# Recognition of a Rhizobium DUF5615 protein by a minibinder

The target is a DUF5615 domain-containing protein from Rhizobium rhizogenes: MKLLVDECLSPQLAQRARDAGFGESSHVTWMNKAGWKDWELKGFILEGDWTFVTINSVDFRGPRSNPGSSGEYAGVDLHAGLICFNAPDGIRRDAQLEMLDAAIQIIEEHGGEIINMLIEVTLEDDGIEAQIFSLPPQELD

The starting binder has 67 residues: MMKMKFLKNGSLYIYLENKEGKEMNVYVERDDGDVDVFTMHDGEMTYFSMPRKDLKEFIESVREEFQ

In silico complex, binder last:
């Protein structure tokens, strides 16, 4: 499993993921994809089987109340996982690292893969909360 | 070749490529009056933190050298 960190998150997150055992993890700027439109980046993400980490969550996940109803992952039947940070604008690198650590803990509890899963990581006044869901929402039909 | 972009989060991204095709990716963040510079080159990331004023002085010195 390999994490790709979005350009608006610190490159140190990609190194943290490497240090945590995901040695092929990278940052969008290291892949020569800086400034790409979301739809272009989605194509790269899906073709490479990247687990994507973003704080631009609405653009990829759609509305938090109805994940997958819109955004770049709408209509995607197979992906290697999406990690959405939900936080105020301008969060510091230390908070970003704590949020990533919470997501990695869930990944490890899930056996080291999150195929067709969404991890929501939320920064609140009283701490960081992380939950995992199916994306697309679980409908075994 | 050099490309440069200010990102929405206020960070500066710089891409450099020399004439042999070697690449360097530089990501400049701010952290409480400091500037953190992340450099990816040859598959290794390094990072360096310095006061904002020191980076400004370095840039001015380099610019003057190219006069």
């Amino acid at each position: 499993m390999k994490l790709l960190v979005d350009e608006c998150l610190s490159p140190q997150l990609a190194q943290r993921a490497r240090d945590a055992g995901f040695g092929e993890s990278s940052h969008v700027t290291w892949m020569n994809k800086a400034g790409w439109k979301d739809w272009e980046l989605k194509g790269f993400i899906l073709e490479g089987d990247w687990t994507f980490v973003t704080i631009n969550s609405v653009d990829f996940r759609g509305p938090r109340s109805n994940p997958g109803s819109s955004g770049e992952y709408a209509g995607v039947d197979l992906h290697a996982g999406l990690i959405c940070f939900n936080a105020p604008d301008g969060i510091r690198r230390d908070a970003q690292l704590e949020m990533l650590d919470a997501a990695i803990q869930i990944i490890e509890e899930h056996g080291g893969e999150i195929i067709n899963m969404l991890i929501e990581v939320t920064l609140e006044d009283d701490g960081i909360e992380a939950q995992i869901f199916s994306l697309p929402p679980q409908e075994l039909d | 070749m050099m490309k440069m972009k200010f990102l929405k989060n206020g960070s500066l991204y710089i891409y450099l490529e020399n004439k042999e095709g070697k690449e360097m990716n530089v990501y400049v963040e701010r952290d409480d009056g400091d500037v953190d510079v992340f450099t990816m080159h040859d598959g290794e990331m390094t990072y360096f933190s310095m006061p904002r004023k020191d980076l400004k002085e370095f840039i001015e010195s380099v610019r003057e050298e190219f006069q």

The site spans loops and helices of the target. P11 and W30 offer nonpolar surface, the backbone at E7, C8 and T29 offers hydrogen bonds, and R92 and R93 supply positive charge. The binder meets them mainly with side chains from its β-strands. All structures and outcomes described here are computational estimates, not measurements.

## 1. Y13M/N25D

Binder Y13 hydrogen-bonds to the backbone of target T29 and rests against T29 and A34, while binder N25 lies on target W30. Predicted binding strength for Y13M/N25D is lower than for the running best, the starting design. No reliable pose emerges. Losing the tyrosine hydroxyl or placing a charge beside tryptophan could each be responsible.

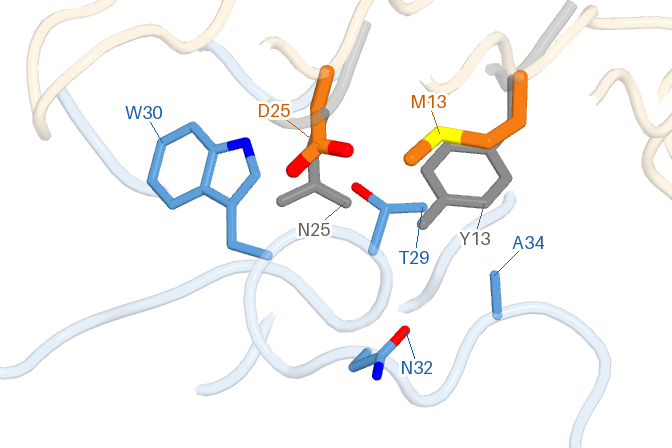
Y13M/N25D near target T29, W30, N32 and A34, with old side chains gray, new ones orange and target residues blue. Throughout, dashed lines are the polar contacts of just the one model drawn; the discussion ignores those that don't recur across predictions.

## 2. N25Y

Binder N25, which touches target W30, becomes tyrosine. Relative to the running best, N25Y leaves the predicted association about the same. The ring reaches target W30 and N32, but binder Y13 loses its backbone hydrogen bond, so gain and loss may cancel. The change is not kept.

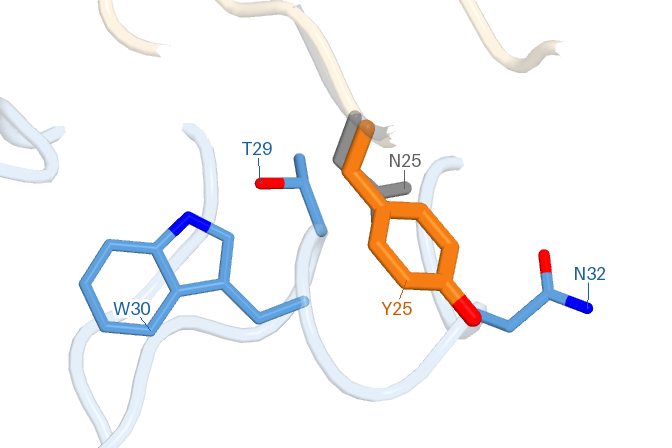
N25Y beside target T29, W30 and N32.

## 3. Y27K

Binder Y27 hydrogen-bonds to the backbone of target E7 and nestles against target P11, H27 and T29. Lysine here is predicted to hurt binding. The complex cannot be modelled with confidence, but a flexible, charged chain is probably a poor substitute for a broad ring tipped with a hydroxyl.

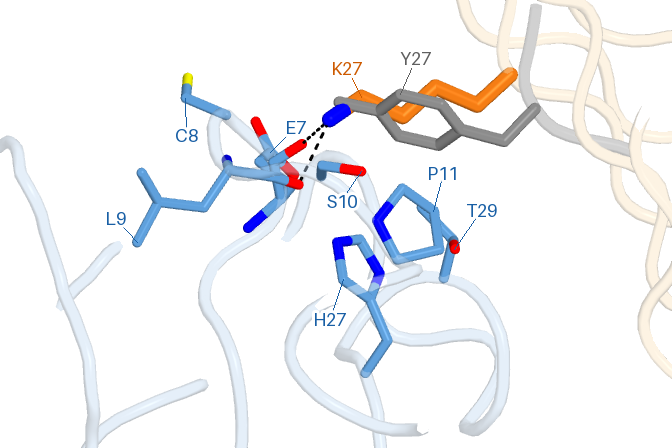
Y27K among target E7, C8, L9, S10, P11, H27 and T29.

## 4. E23H/N25T/Y27W

Binder E23 grazes target N32, binder N25 meets target W30, and binder Y27 spans target E7, P11, H27 and T29. The variant is expected to associate less readily than the running best. Its placement is uncertain. Tryptophan is bulkier than tyrosine and lacks its hydroxyl, although the other changes may share the blame.

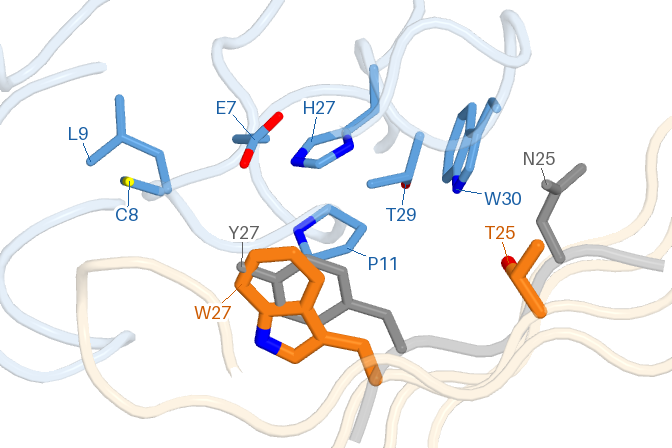
Y27W and N25T near target E7, P11, H27, T29 and W30.

## 5. L7H

Histidine replaces binder L7, which leans on target E7. The computed verdict is a loss in binding. No dependable pose shows why, though a polar, flat ring may fit this spot less well than branched, nonpolar leucine.

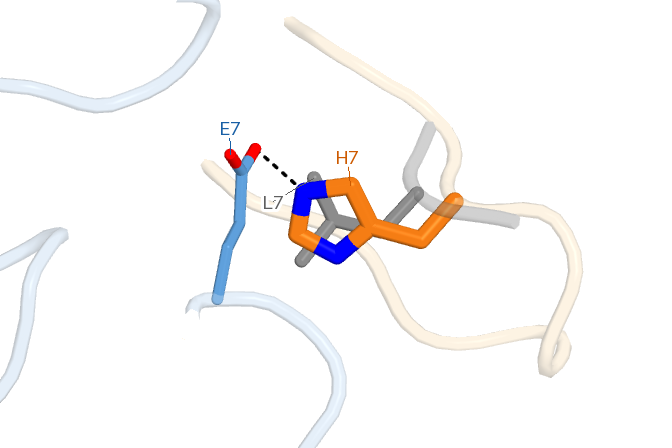
L7H beside target E7.

## 6. N9H/Y13L

Binder N9, in a loop, touches target C8 and bonds to its backbone, as binder Y13 does with target T29. N9H/Y13L is predicted to be a worse binder than the running best. Its contacts are unresolved. Both changes replace a hydrogen-bonding side chain, and their effects cannot be separated.

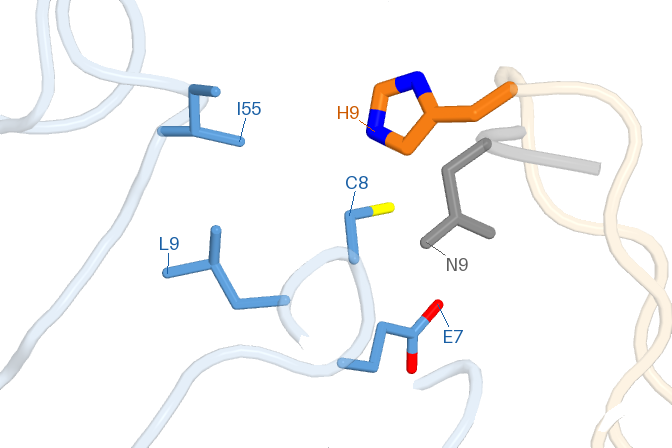
N9H, laid onto the earlier design's pose, near target E7, C8, L9 and I55.

## 7. N9I

Binder N9, the partner of the target C8 backbone, now changes alone. Predicted binding strength for N9I seems level with the running best, which stays in place. Isoleucine still touches target C8 but makes no hydrogen bond, suggesting that the bond is dispensable or that nonpolar contact compensates.

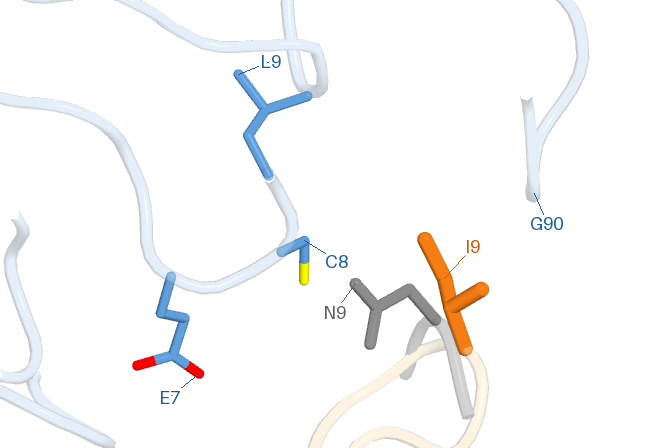
N9I near target E7, C8, L9 and G90.

## 8. N25H

Binder N25, on the third strand, lies against target W30 without hydrogen-bonding to the target. Relative to the running best, N25H greatly strengthens the predicted association and is carried forward.

Histidine keeps the W30 contact and adds a hydrogen bond to the target T29 backbone. Its compact, polar ring probably suits both jobs at once. The pose also shifts: binder D34 engages target Q12 and R93, binder F38 leaves them, and binder D36 trades its salt bridge with target R93 for contact with P11.

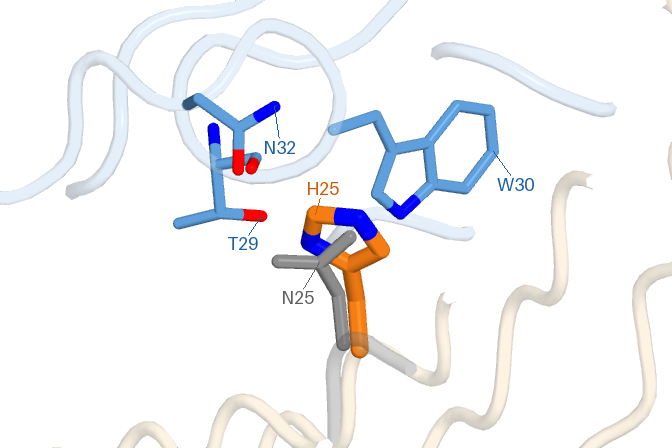
N25H beside target T29, W30 and N32.

## 9. R30F/E44V/K56S

Binder R30 and E44 sit on strands and K56 on a helix, none in steady contact with the target. Together, these changes are predicted to help binding, and all three join the running best.

The new side chains make no steady contact either, so the cause is unclear. In a shifted pose, binder E23 bonds to target N32, binder D36 returns from target P11 to R93, and binder F38 meets P11, while binder D34 disengages. The effect may be indirect, through the binder's shape or charge.

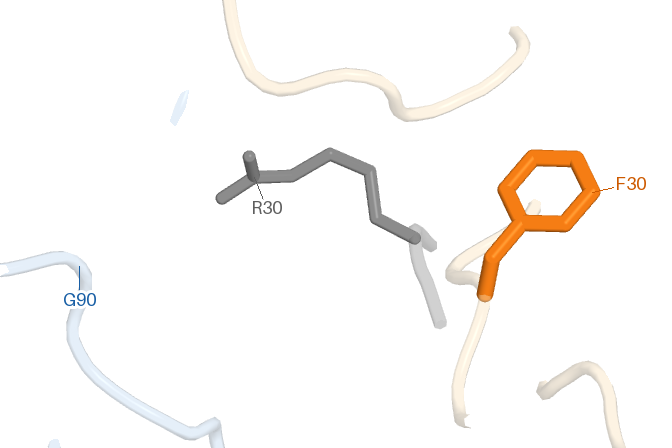
R30F with target G90.

## 10. K5R/E23Q/H25Y

Binder K5 now only brushes target A34 and G35, binder E23 bonds to target N32, and binder H25 engages target T29 and W30. The variant is predicted to associate less readily than the running best. R5 stays marginal, Q23 loses steady contact, and Y25 rests on target W30 and bonds to its backbone instead of T29's. Either lost bond could matter.

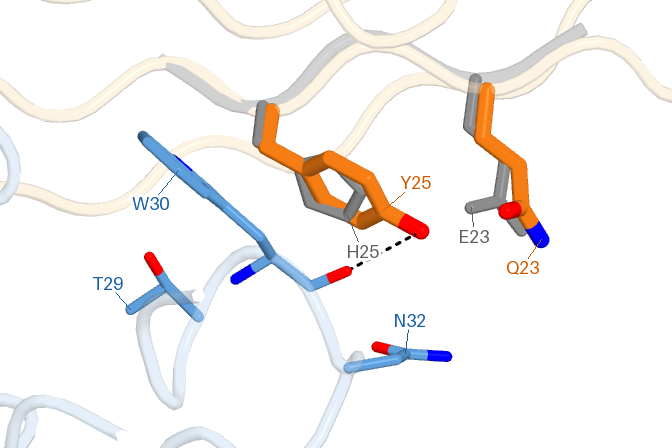
H25Y and E23Q near target T29, W30 and N32.

## 11. K8P

Proline replaces binder K8, a loop residue that skims target C8. The computed verdict on binding is neutral, and lysine stays. Proline sits more snugly against C8, but that contact apparently adds little.

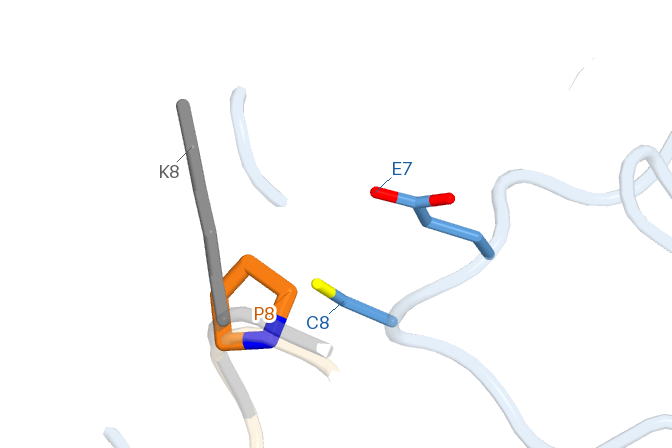
K8P beside target E7 and C8.

## 12. Y13R/E29Q

Binder Y13 engages target T29 and A34, while binder E29 hydrogen-bonds to target S10 and forms a salt bridge with target R93. Y13R/E29Q is expected to be a far worse binder than the running best. No trustworthy pose results. Removing both an aromatic ring and a complementary charge plausibly undermines separate parts of the interface.

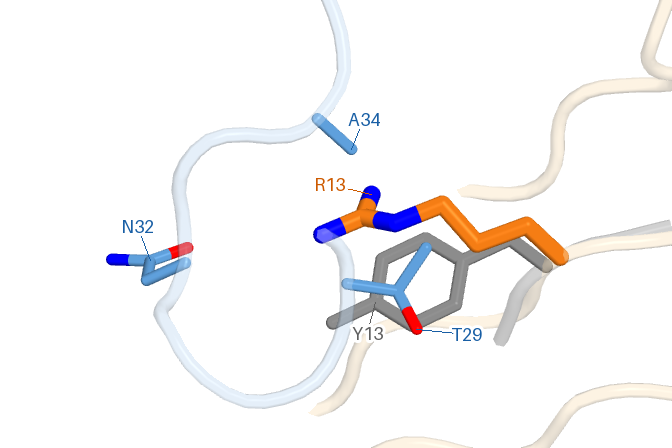
Y13R near target T29, N32 and A34.

## 13. E17R/H25N

Binder E17 has no steady target contact, whereas binder H25 engages target T29 and W30. Predicted binding strength for E17R/H25N is lower than for the running best. R17 remains unengaged, and N25 touches W30 without the T29 bond. Since this reverses design 8, position 25 is the likelier cause.

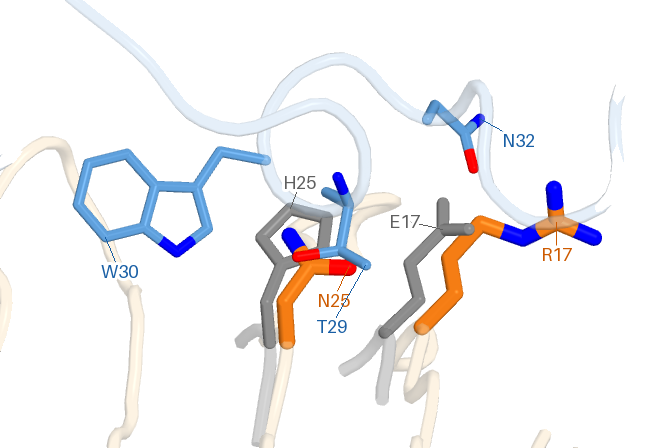
H25N and E17R with target T29, W30 and N32.

## 14. N9A/Y27P

Binder N9 and Y27 bond to the target backbone at C8 and E7, respectively. Relative to the running best, N9A/Y27P greatly weakens the predicted association. The binder cannot be placed reliably. Because position 9 tolerates isoleucine, suspicion falls on proline, which removes the aromatic ring and tends to disrupt strands.

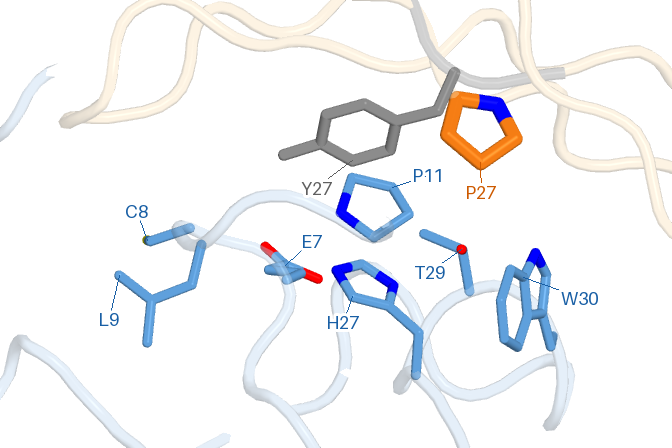
Y27P near target E7, P11, H27, T29 and W30.

## 15. K5M/F48M

Binder K5 lightly touches target A34 and G35, and binder F48, on the fifth strand, has no steady target contact. Methionine at both positions is predicted to help binding, and the pair is carried forward. M5 stays peripheral and M48 unengaged, so the contacts do not explain the gain, and neither change can claim it alone.

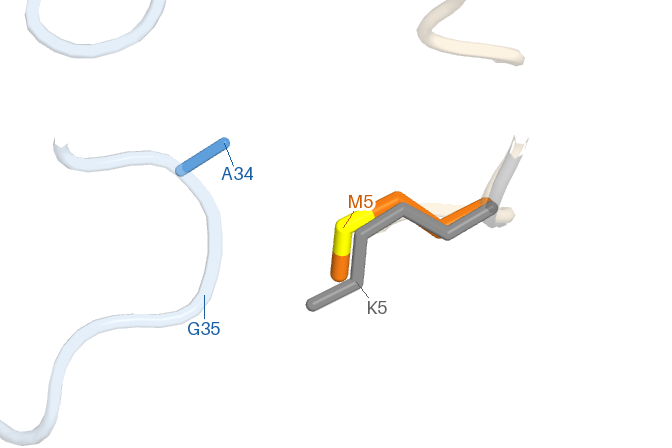
K5M beside target A34 and G35.

## 16. Y13F/Y27Q/D36Y

Binder Y13 and Y27 bond to the target backbone at T29 and E7, and binder D36 pairs with target R93. The variant is predicted to associate far less readily than the running best.

F13 keeps its packing but not its bond, Q27 retains only target P11, and Y36 scarcely reaches target R93. Binder E29 and F38 also lose packing, while binder H25 gains a bond to target N32. The combined losses probably outweigh that addition.

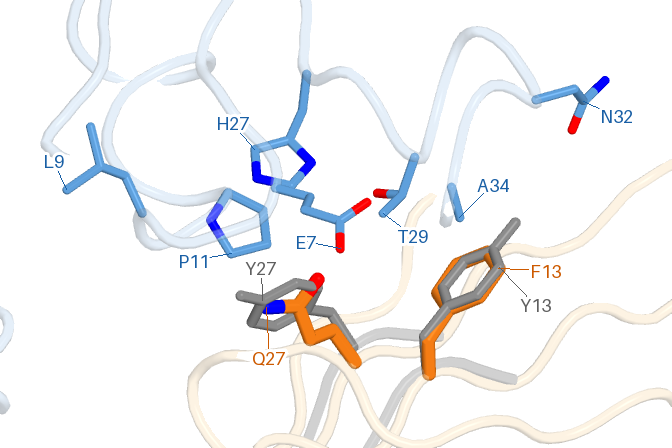
Y27Q and Y13F near target E7, P11, H27, T29 and A34.

## 17. K8L/H25E/D31F

Binder K8 now rests on target C8, binder H25 engages target T29 and W30, and binder D31 forms a salt bridge with target R92. The computed verdict is a large loss in binding. The pose is uncertain, but giving up the histidine and the salt bridge is a plausible cause.

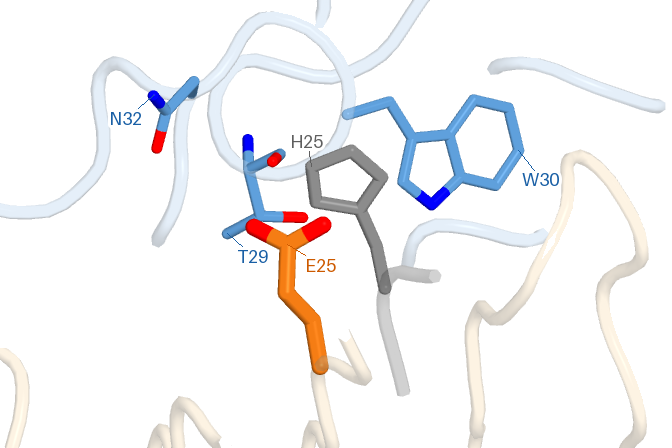
H25E near target T29, W30 and N32.

## 18. H25L/D31R

Binder H25 lies against target T29 and W30, and binder D31 pairs with target R92. H25L/D31R is predicted to be a worse binder than the running best. Leucine keeps only the W30 contact, R31 finds no steady partner, and binder D36 loses its packing against target R93. The missing backbone bond and a positive charge near the target's arginines may both contribute.

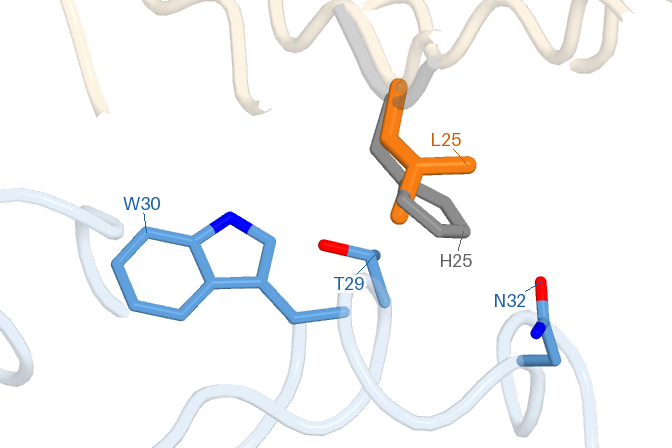
H25L beside target T29, W30 and N32.

## What the target wants

The best design overall is design 15, which carries K5M/N25H/R30F/E44V/F48M/K56S. Its interface is modelled with confidence, and it is predicted to bind far better than the start.

Its sequence is: MMKMMFLKNGSLYIYLENKEGKEMHVYVEFDDGDVDVFTMHDGVMTYMSMPRKDLSEFIESVREEFQ

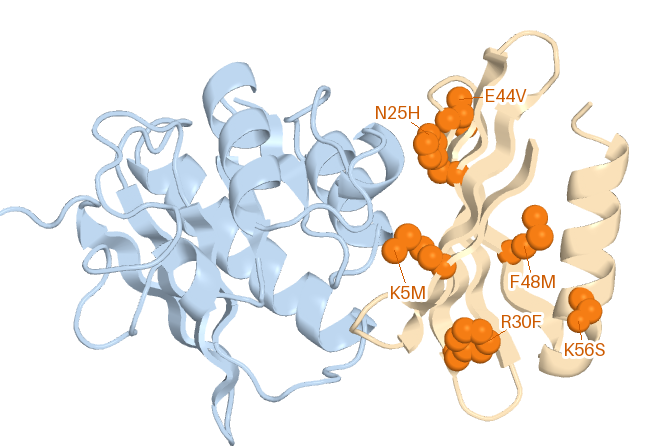
The final complex, with the target pale blue, the binder pale orange and side chains that differ from the start as orange spheres.

The predictions favor rings that both pack against the target and hydrogen-bond to its backbone. The clearest case is histidine at binder position 25, beside target T29 and W30, where neither asparagine nor tyrosine does as well. Tyrosine is favored at binder position 27, against target E7, P11, H27 and T29, and probably at 13, although that position changes only alongside others.

They also favor acidic side chains at binder positions 29, 31 and 36, facing target R92 and R93, again on the evidence of combined changes. Binder F38, M40 and M45 cover the surface around target P11 and W30 but remain untested. Leucine is preferred to histidine at binder position 7, while loop positions 8 and 9 tolerate proline and isoleucine, respectively. Grouped changes with little direct contact can also improve predicted binding.

The predictions argue against lysine or proline at binder position 27, against replacing H25, and against removing or reversing the charges opposite the target's arginines.